Researcher: A phenylalanine beside a cluster of glutamates marks this site on the ribonuclease VapC3 from Pyrobaculum aerophilum.

The target sequence is: MKLVVDASAIAALYVPEERSEQAERAVSQAQELHTLDLAAYEVANDLWKHARRGLLREDEASNMLEELWEFFKALKVHSYAEVLKDAFALALKHGVTVYDAAYVALAEKIGGKLLTLDRQLAEKFPALVTP

The starting minibinder is: NFRERRIRLTKILIDYLIRSIRAYIREREFLRRFGSGEEARREIVRLTREIRESKEVLIFFIEKLKELQ

Backbone model:
């Protein structure tokens, strides 16, 4: 199975949370792990927000970014150029953000499934999202 | 505990990379035996690069696991 992981799924693999076990199970069954270059920025921005809020020291946030960089070595990372037009069309059709639609578009393009912890996104694309 | 979770994720990634490399090797061997034409040759080249790059990543995570343990 080809599996697309979005920023929420990456966070669950990297930082423990309620659905980390679900994310780990999906990864252990995948033949290929895929994501977008967008995911790197989304997770990095989340780290930056935590540092600004004082929830992480700057050195802690930098260390976590380095571990994220290492984790991305295991993923096939796709450019926006591969999906943007399809993502925009999907966003308009289904009333979701272009950011969310980009991951859906990638999953469709590669003939795979999407791993996301965003419940609303999963409900809109149930055939494409891994259980 | 963060350290135990990092160990578990690293082991999951090592297992994933091993399975992925084996699948690429099997696909390449199939093309070497039964494939023909320029498309098959290009795919063999691509798979060889994927195998090499995946092995480098696998080594990285094996070393990471040693550091965590």
């Amino acid at each position: 199975m080809k599996l697309v992981v979005d920023a929420s799924a990456i966070a669950a693999l990297y930082v423990p949370e309620e659905r980390s076990e679900q994310a780990e199970r999906a990864v252990s069954q995948a033949q290929e792990l895929h994501t977008l270059d967008l995911a790197a920025y989304e997770v990095a921005n989340d780290l930056w927000k935590h540092a600004r809020r004082g929830l992480l020291r700057e050195d802690e946030a930098s260390n976590m970014l380095e571990e994220l960089w290492e984790f991305f070595k295991a993923l096939k990372v796709h450019s926006y150029a591969e999906v943007l037009k399809d993502a925009f069309a999907l966003a308009l059709k289904h009333g979701v953000t272009v950011y969310d639609a980009a991951y859906v578009a990638l999953a469709e393009k590669i003939g795979g499934k999407l791993l996301t912890l965003d419940r609303q996104l999963a409900e809109k694309f149930p055939a494409l999202v891994t259980p | 505990n963060f350290r135990e979770r990092r160990i578990r994720l690293t082991k999951i990634l090592i297992d994933y990379l091993i399975r992925s490399i084996r699948a690429y090797i099997r696909e390449r061997e199939f093309l070497r035996r039964f494939g023909s034409g320029e498309e098959a040759r290009r795919e063999i080249v691509r798979l060889t690069r994927e195998i090499r790059e995946s092995k480098e990543v696998l080594i990285f995570f094996i070393e990471k696991l040693k550091e965590l343990q």

Modeller: All structures and binding effects here are computed predictions, with no laboratory measurement behind them.

Researcher: The first step puts valine in place of binder Leu9, tyrosine in place of Leu13, tryptophan in place of Val57 and lysine in place of Phe60. What happens?

Modeller: Both leucines touch that phenylalanine, target Phe71. Val57 and Phe60 meet target Lys73, with Phe60 also against Glu70. The variant ranks far worse. Lys60 has no steady partner, while the other three keep their neighbours. Losing the ring may matter, but no substitution is isolated.

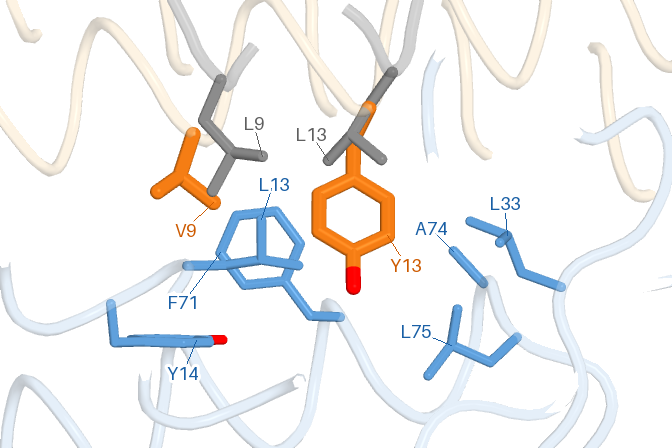
Binder substitutions Val9 and Tyr13 near target Leu13, Phe71 and Leu75, with old side chains gray, new ones orange and target residues blue. These views use one predicted model apiece and draw its polar contacts as dashes; the discussion ignores those that don't recur across predictions.

Researcher: And phenylalanine in place of binder Tyr16, with asparagine in place of Phe34?

Modeller: Tyr16 lies against target Glu32 and Leu33, hydrogen-bonding to the latter's backbone; Phe34 has no lasting contact. Predicted binding is essentially unchanged. The binder shifts, but Phe16 keeps both neighbours, suggesting the hydroxyl is dispensable.

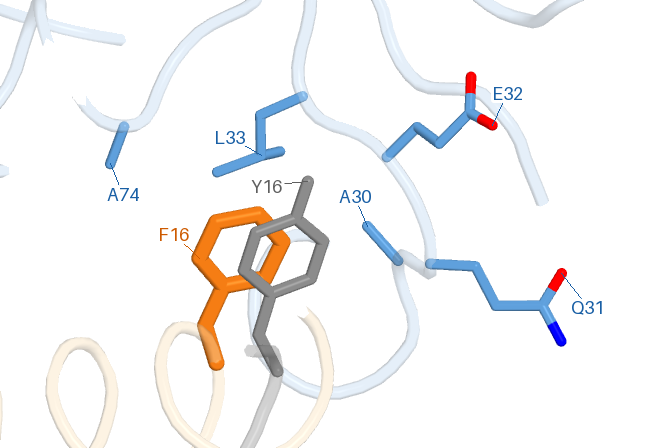
Phenylalanine in place of binder Tyr16, near target Glu32 and Leu33.

Researcher: What about lysine in place of binder Arg5, threonine in place of Ser20, and aspartate in place of both Tyr24 and Glu50?

Modeller: Arg5 touches target Pro16, Ser20 grazes target Gln31, and Tyr24 and Glu50 bond to target Lys76. This ranks about level, so the start stays. In a shifted pose, Lys5 engages the target from Ala12 to Pro16, while the other three lose contact. Gains and losses may cancel.

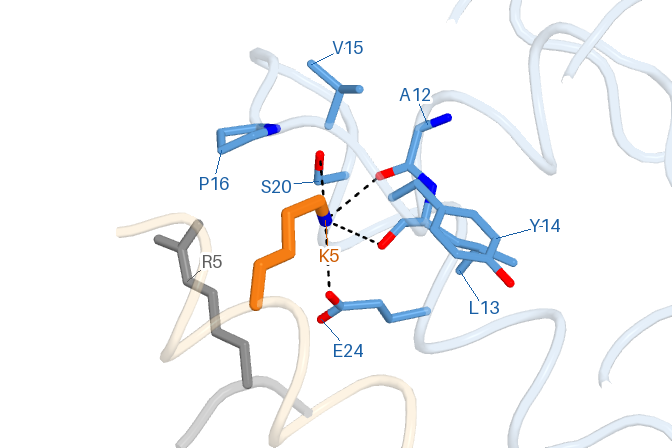
Lysine in place of binder Arg5, near target Ala12 through Pro16.

Researcher: And lysine in place of binder Arg5 alone?

Modeller: Replacing the arginine beside target Pro16 has a slightly positive predicted effect, making this the working design. Lys5 lies along target Leu13 through Pro16, hydrogen-bonds to target Ser20 and the Ala12 backbone, and forms a salt bridge with target Glu24. Its slimmer chain may settle there more easily.

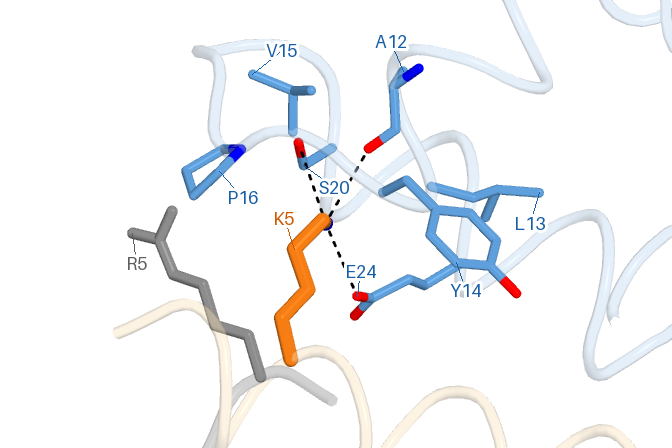
Lysine in place of binder Arg5, near target Ala12, Ser20 and Glu24.

Researcher: Suppose arginine goes in place of both binder Lys5 and Lys64?

Modeller: Lys5 holds that network, while Lys64 only brushes target Glu67. The ranking hardly moves, and the working design stays. Arg64 forms a salt bridge with Glu67, but Arg5 retains only target Pro16 and Ser20, possibly an even trade.

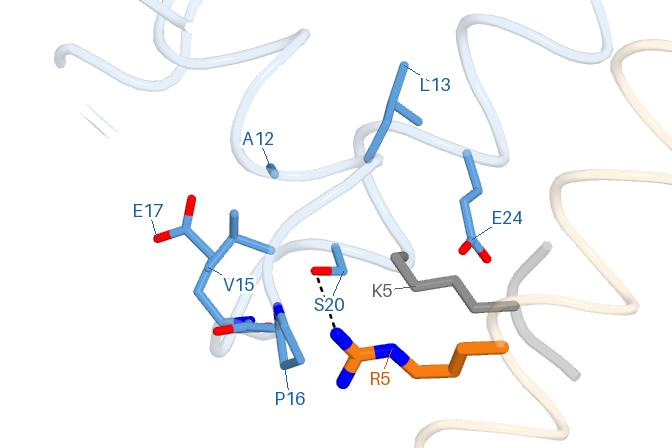
Arginine in place of binder Lys5, near target Pro16 and Ser20.

Researcher: What does leucine in place of binder Tyr16 do?

Modeller: The tyrosine spans target Glu32 and Leu33. The variant underperforms in silico. Leu16 touches only Leu33, without the hydrogen bond. Since phenylalanine is tolerated, the missing flat ring is a likelier cause than the missing hydroxyl.

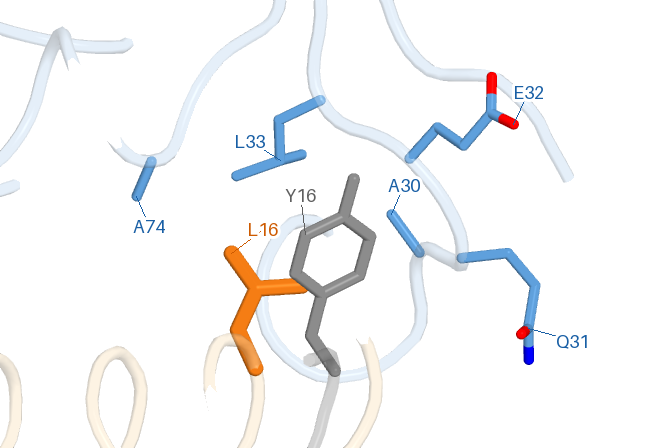
Leucine in place of binder Tyr16, near target Glu32 and Leu33.

Researcher: And tyrosine in place of Phe60, on the binder's second helix?

Modeller: Phe60 rests against target Glu70. Predicted binding is about unchanged, so phenylalanine stays. Tyr60 makes the same contact, and its hydroxyl apparently adds nothing.

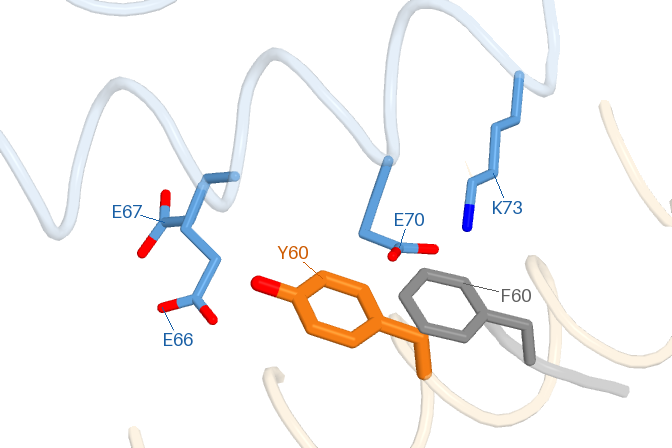
Tyrosine in place of binder Phe60, near target Glu70 and Lys73.

Researcher: How about phenylalanine in place of binder Tyr16, with arginine in place of Lys64?

Modeller: Tyr16 bonds to the backbone of target Leu33, and Lys64 skims target Glu67. The pair ranks higher and is carried forward. Phe16 stays against Leu33, while Arg64 forms salt bridges with target Glu66 and Glu67 and bonds to the Asn63 backbone. Arginine's broad charged tip plausibly suits this acidic patch, though neither substitution can take sole credit.

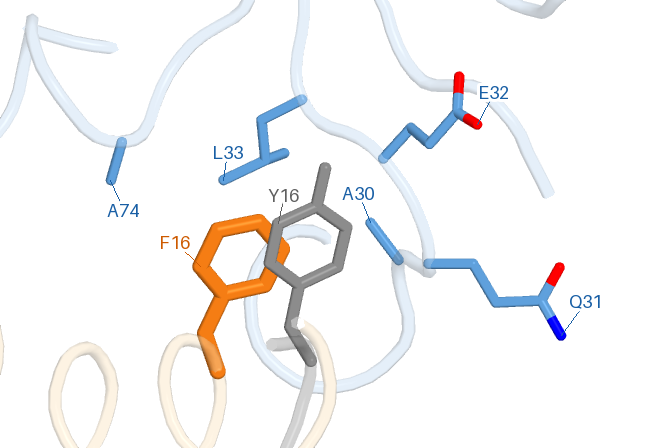
Phenylalanine in place of binder Tyr16, near target Leu33 and Ala74.

Researcher: What follows from tryptophan in place of binder Phe61?

Modeller: Phe61 sits against target Glu67, Glu70 and Phe71. Predicted binding is reduced. Trp61 has the same partners, so they don't explain it. Binder Phe2 loses target Leu56 and Met64, hinting that the larger ring disturbs the fit elsewhere.

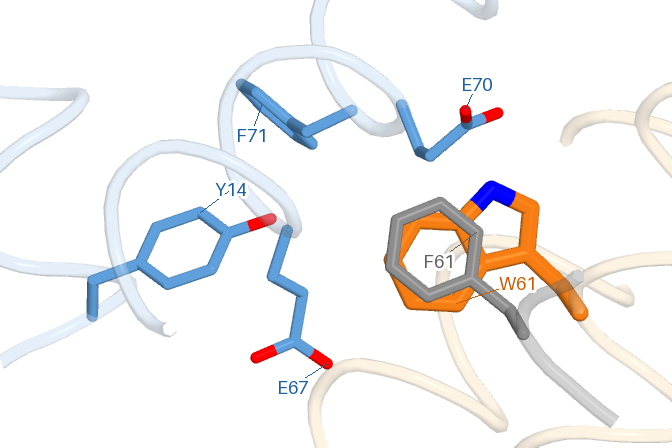
Tryptophan in place of binder Phe61, near target Glu67, Glu70 and Phe71.

Researcher: Consider tryptophan in place of binder Arg19, histidine in place of Val57, arginine in place of Phe60 and tyrosine in place of Arg64.

Modeller: Arg19 bonds to the target backbone at Ser28 and Ala30; the others line the target's glutamate-rich helix. This ranks far lower. The binder cannot be placed reliably, so new contacts are unknown. Removing polar anchors from both helices may be too disruptive.

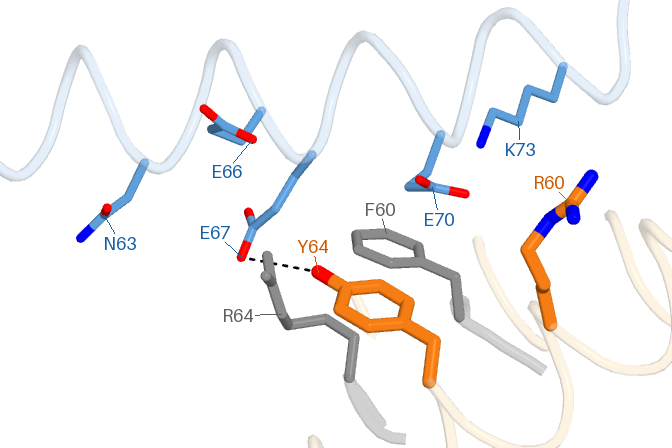
Binder substitutions Arg60 and Tyr64, shown with target Glu66, Glu67 and Glu70.

Researcher: And asparagine in place of binder Ile12, histidine in place of Phe16, glutamine in place of Arg19 and tryptophan in place of Tyr24?

Modeller: In order, the originals meet target Glu24, Leu33, the Ser28 and Ala30 backbone and, faintly, Lys76. The predicted effect is strongly negative. No trustworthy arrangement emerges, so it is only a guess that polar replacements spoil the first helix's packing face.

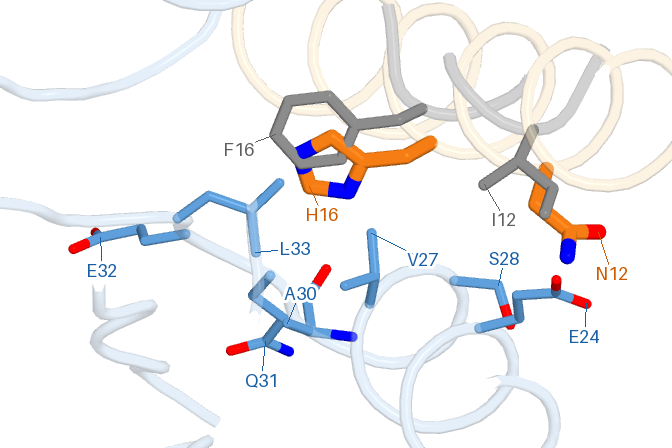
Binder substitutions His16 and Asn12, shown with target Glu24, Ser28 and Leu33.

Researcher: What of tryptophan in place of binder Phe2, arginine in place of Lys5, tyrosine in place of Phe16 and lysine in place of Arg64?

Modeller: Phe2 nestles among target Val15, Pro16, His50, Leu56 and Met64. The others hold the target's Pro16 region, Leu33 and acidic patch, respectively. The variant underperforms badly in silico. Trp2 lacks the His50 and Leu56 contacts, and Lys64 keeps only target Glu67, although Arg5 and Tyr16 are well connected. Tryptophan may be too bulky, but this step also undoes the earlier accepted substitutions.

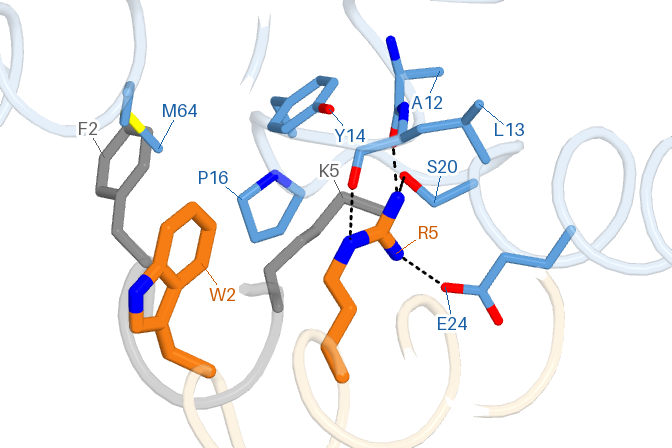
Binder substitutions Arg5 and Trp2, near target Tyr14, Pro16 and Met64.

Researcher: And leucine in place of binder Lys5, with arginine in place of Glu53?

Modeller: Lys5 bonds to target Ala12, Ser20 and Glu24, while Glu53 has no regular partner. Predicted binding is sharply reduced. Leu5 touches target Tyr14, Val15 and Pro16 without polar bonds, Arg53 reaches target Lys73, and binder Phe2 leaves Val15 and Pro16. Positive charge beside Lys73 may be unfavorable, but the two effects aren't separated.

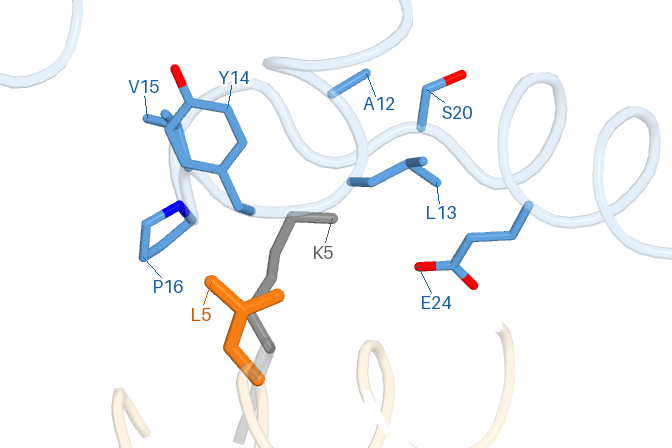
Leucine in place of binder Lys5, near target Tyr14, Val15 and Pro16.

Researcher: How do lysine in place of binder Phe60 and arginine in place of Phe61 fare?

Modeller: Both rings lie over target Glu67 and Glu70. The pair ranks much worse. Arg61 forms salt bridges with those glutamates but loses target Phe71, and Lys60 sits near the like charge of target Lys73. Despite its acidity, this surface seems to prefer aromatic packing here.

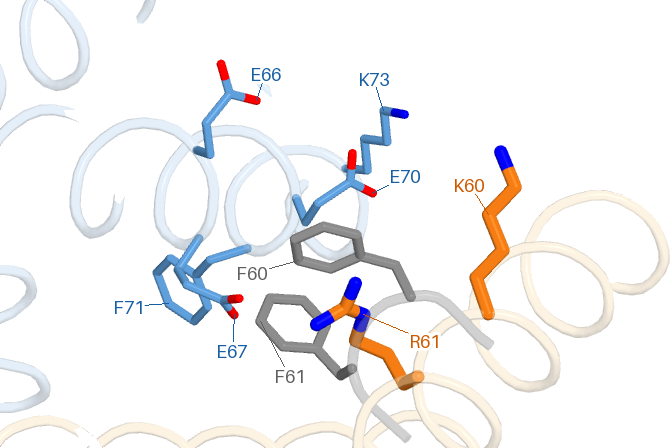
Binder substitutions Arg61 and Lys60, near target Glu67, Glu70 and Lys73.

Researcher: And leucine in place of binder Lys5, asparagine in place of Arg8, methionine in place of Leu13 and serine in place of Leu17?

Modeller: Lys5 and Arg8 pair with target Glu24; binder Leu13 and Leu17 touch target Phe71 and Ala74, respectively. This ranks slightly better and becomes the working design. Leu5 lies along target Tyr14 through Pro16, Asn8 hydrogen-bonds to Glu24, and Met13 keeps Phe71. Ser17 loses contact, while binder Phe16 picks up Ala74. Packing may offset the lost salt bridges, though no substitution is isolated. Leucine at binder position 5 is evidently tolerable in some company.

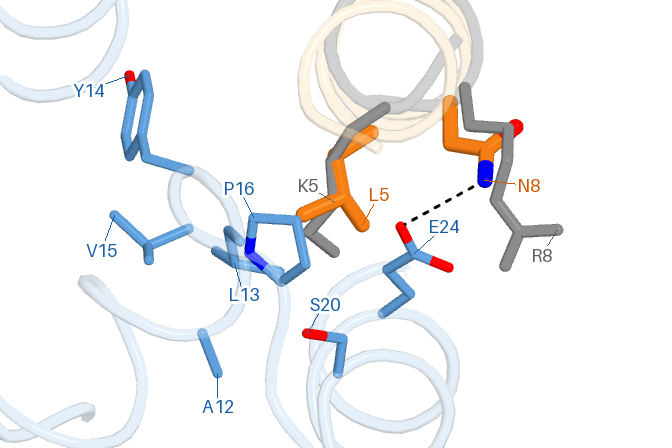
Binder substitutions Leu5 and Asn8, near target Tyr14, Pro16 and Glu24.

Researcher: Which design is best overall?

Modeller: That one, which ranks far higher than the start and has a confidently predicted interface: NFRELRINLTKIMIDFSIRSIRAYIREREFLRRFGSGEEARREIVRLTREIRESKEVLIFFIERLKELQ

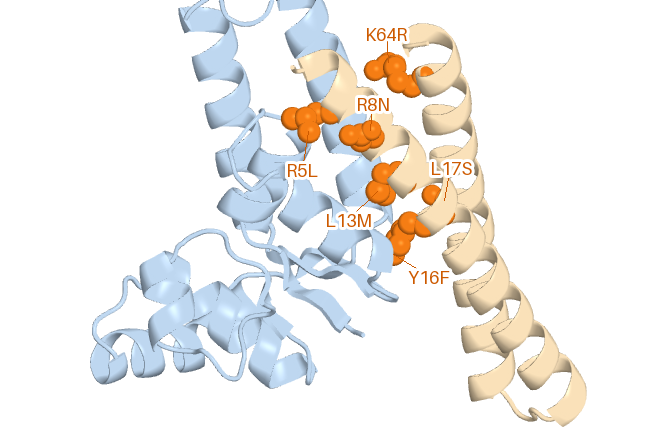
The whole final complex, with the target pale blue, the binder pale orange and side chains that differ from the start as orange spheres.

Researcher: So what does this target want from a binder?

Modeller: The predictions favor a hydrophobic face with polar anchors. On the binder's first helix, Phe2 and leucine or lysine at position 5 cover the target's Val15 and Pro16 loop. Leu9 and Met13 meet target Phe71, and an aromatic ring at position 16 meets target Leu33. Ile12 and Asn8 contact target Glu24, while Arg19 bonds to the target backbone. On the second helix, they favor phenylalanine-sized rings at 60 and 61, with Arg64 reaching target Glu66 and Glu67.

They disfavor leucine at binder position 16 and tryptophan at 61. With less certainty, because those substitutions come in groups, they also argue against positive charge near target Lys73, extra bulk at binder position 2, and trading the packing residues at 12, 16, 60 and 61 for strongly polar ones.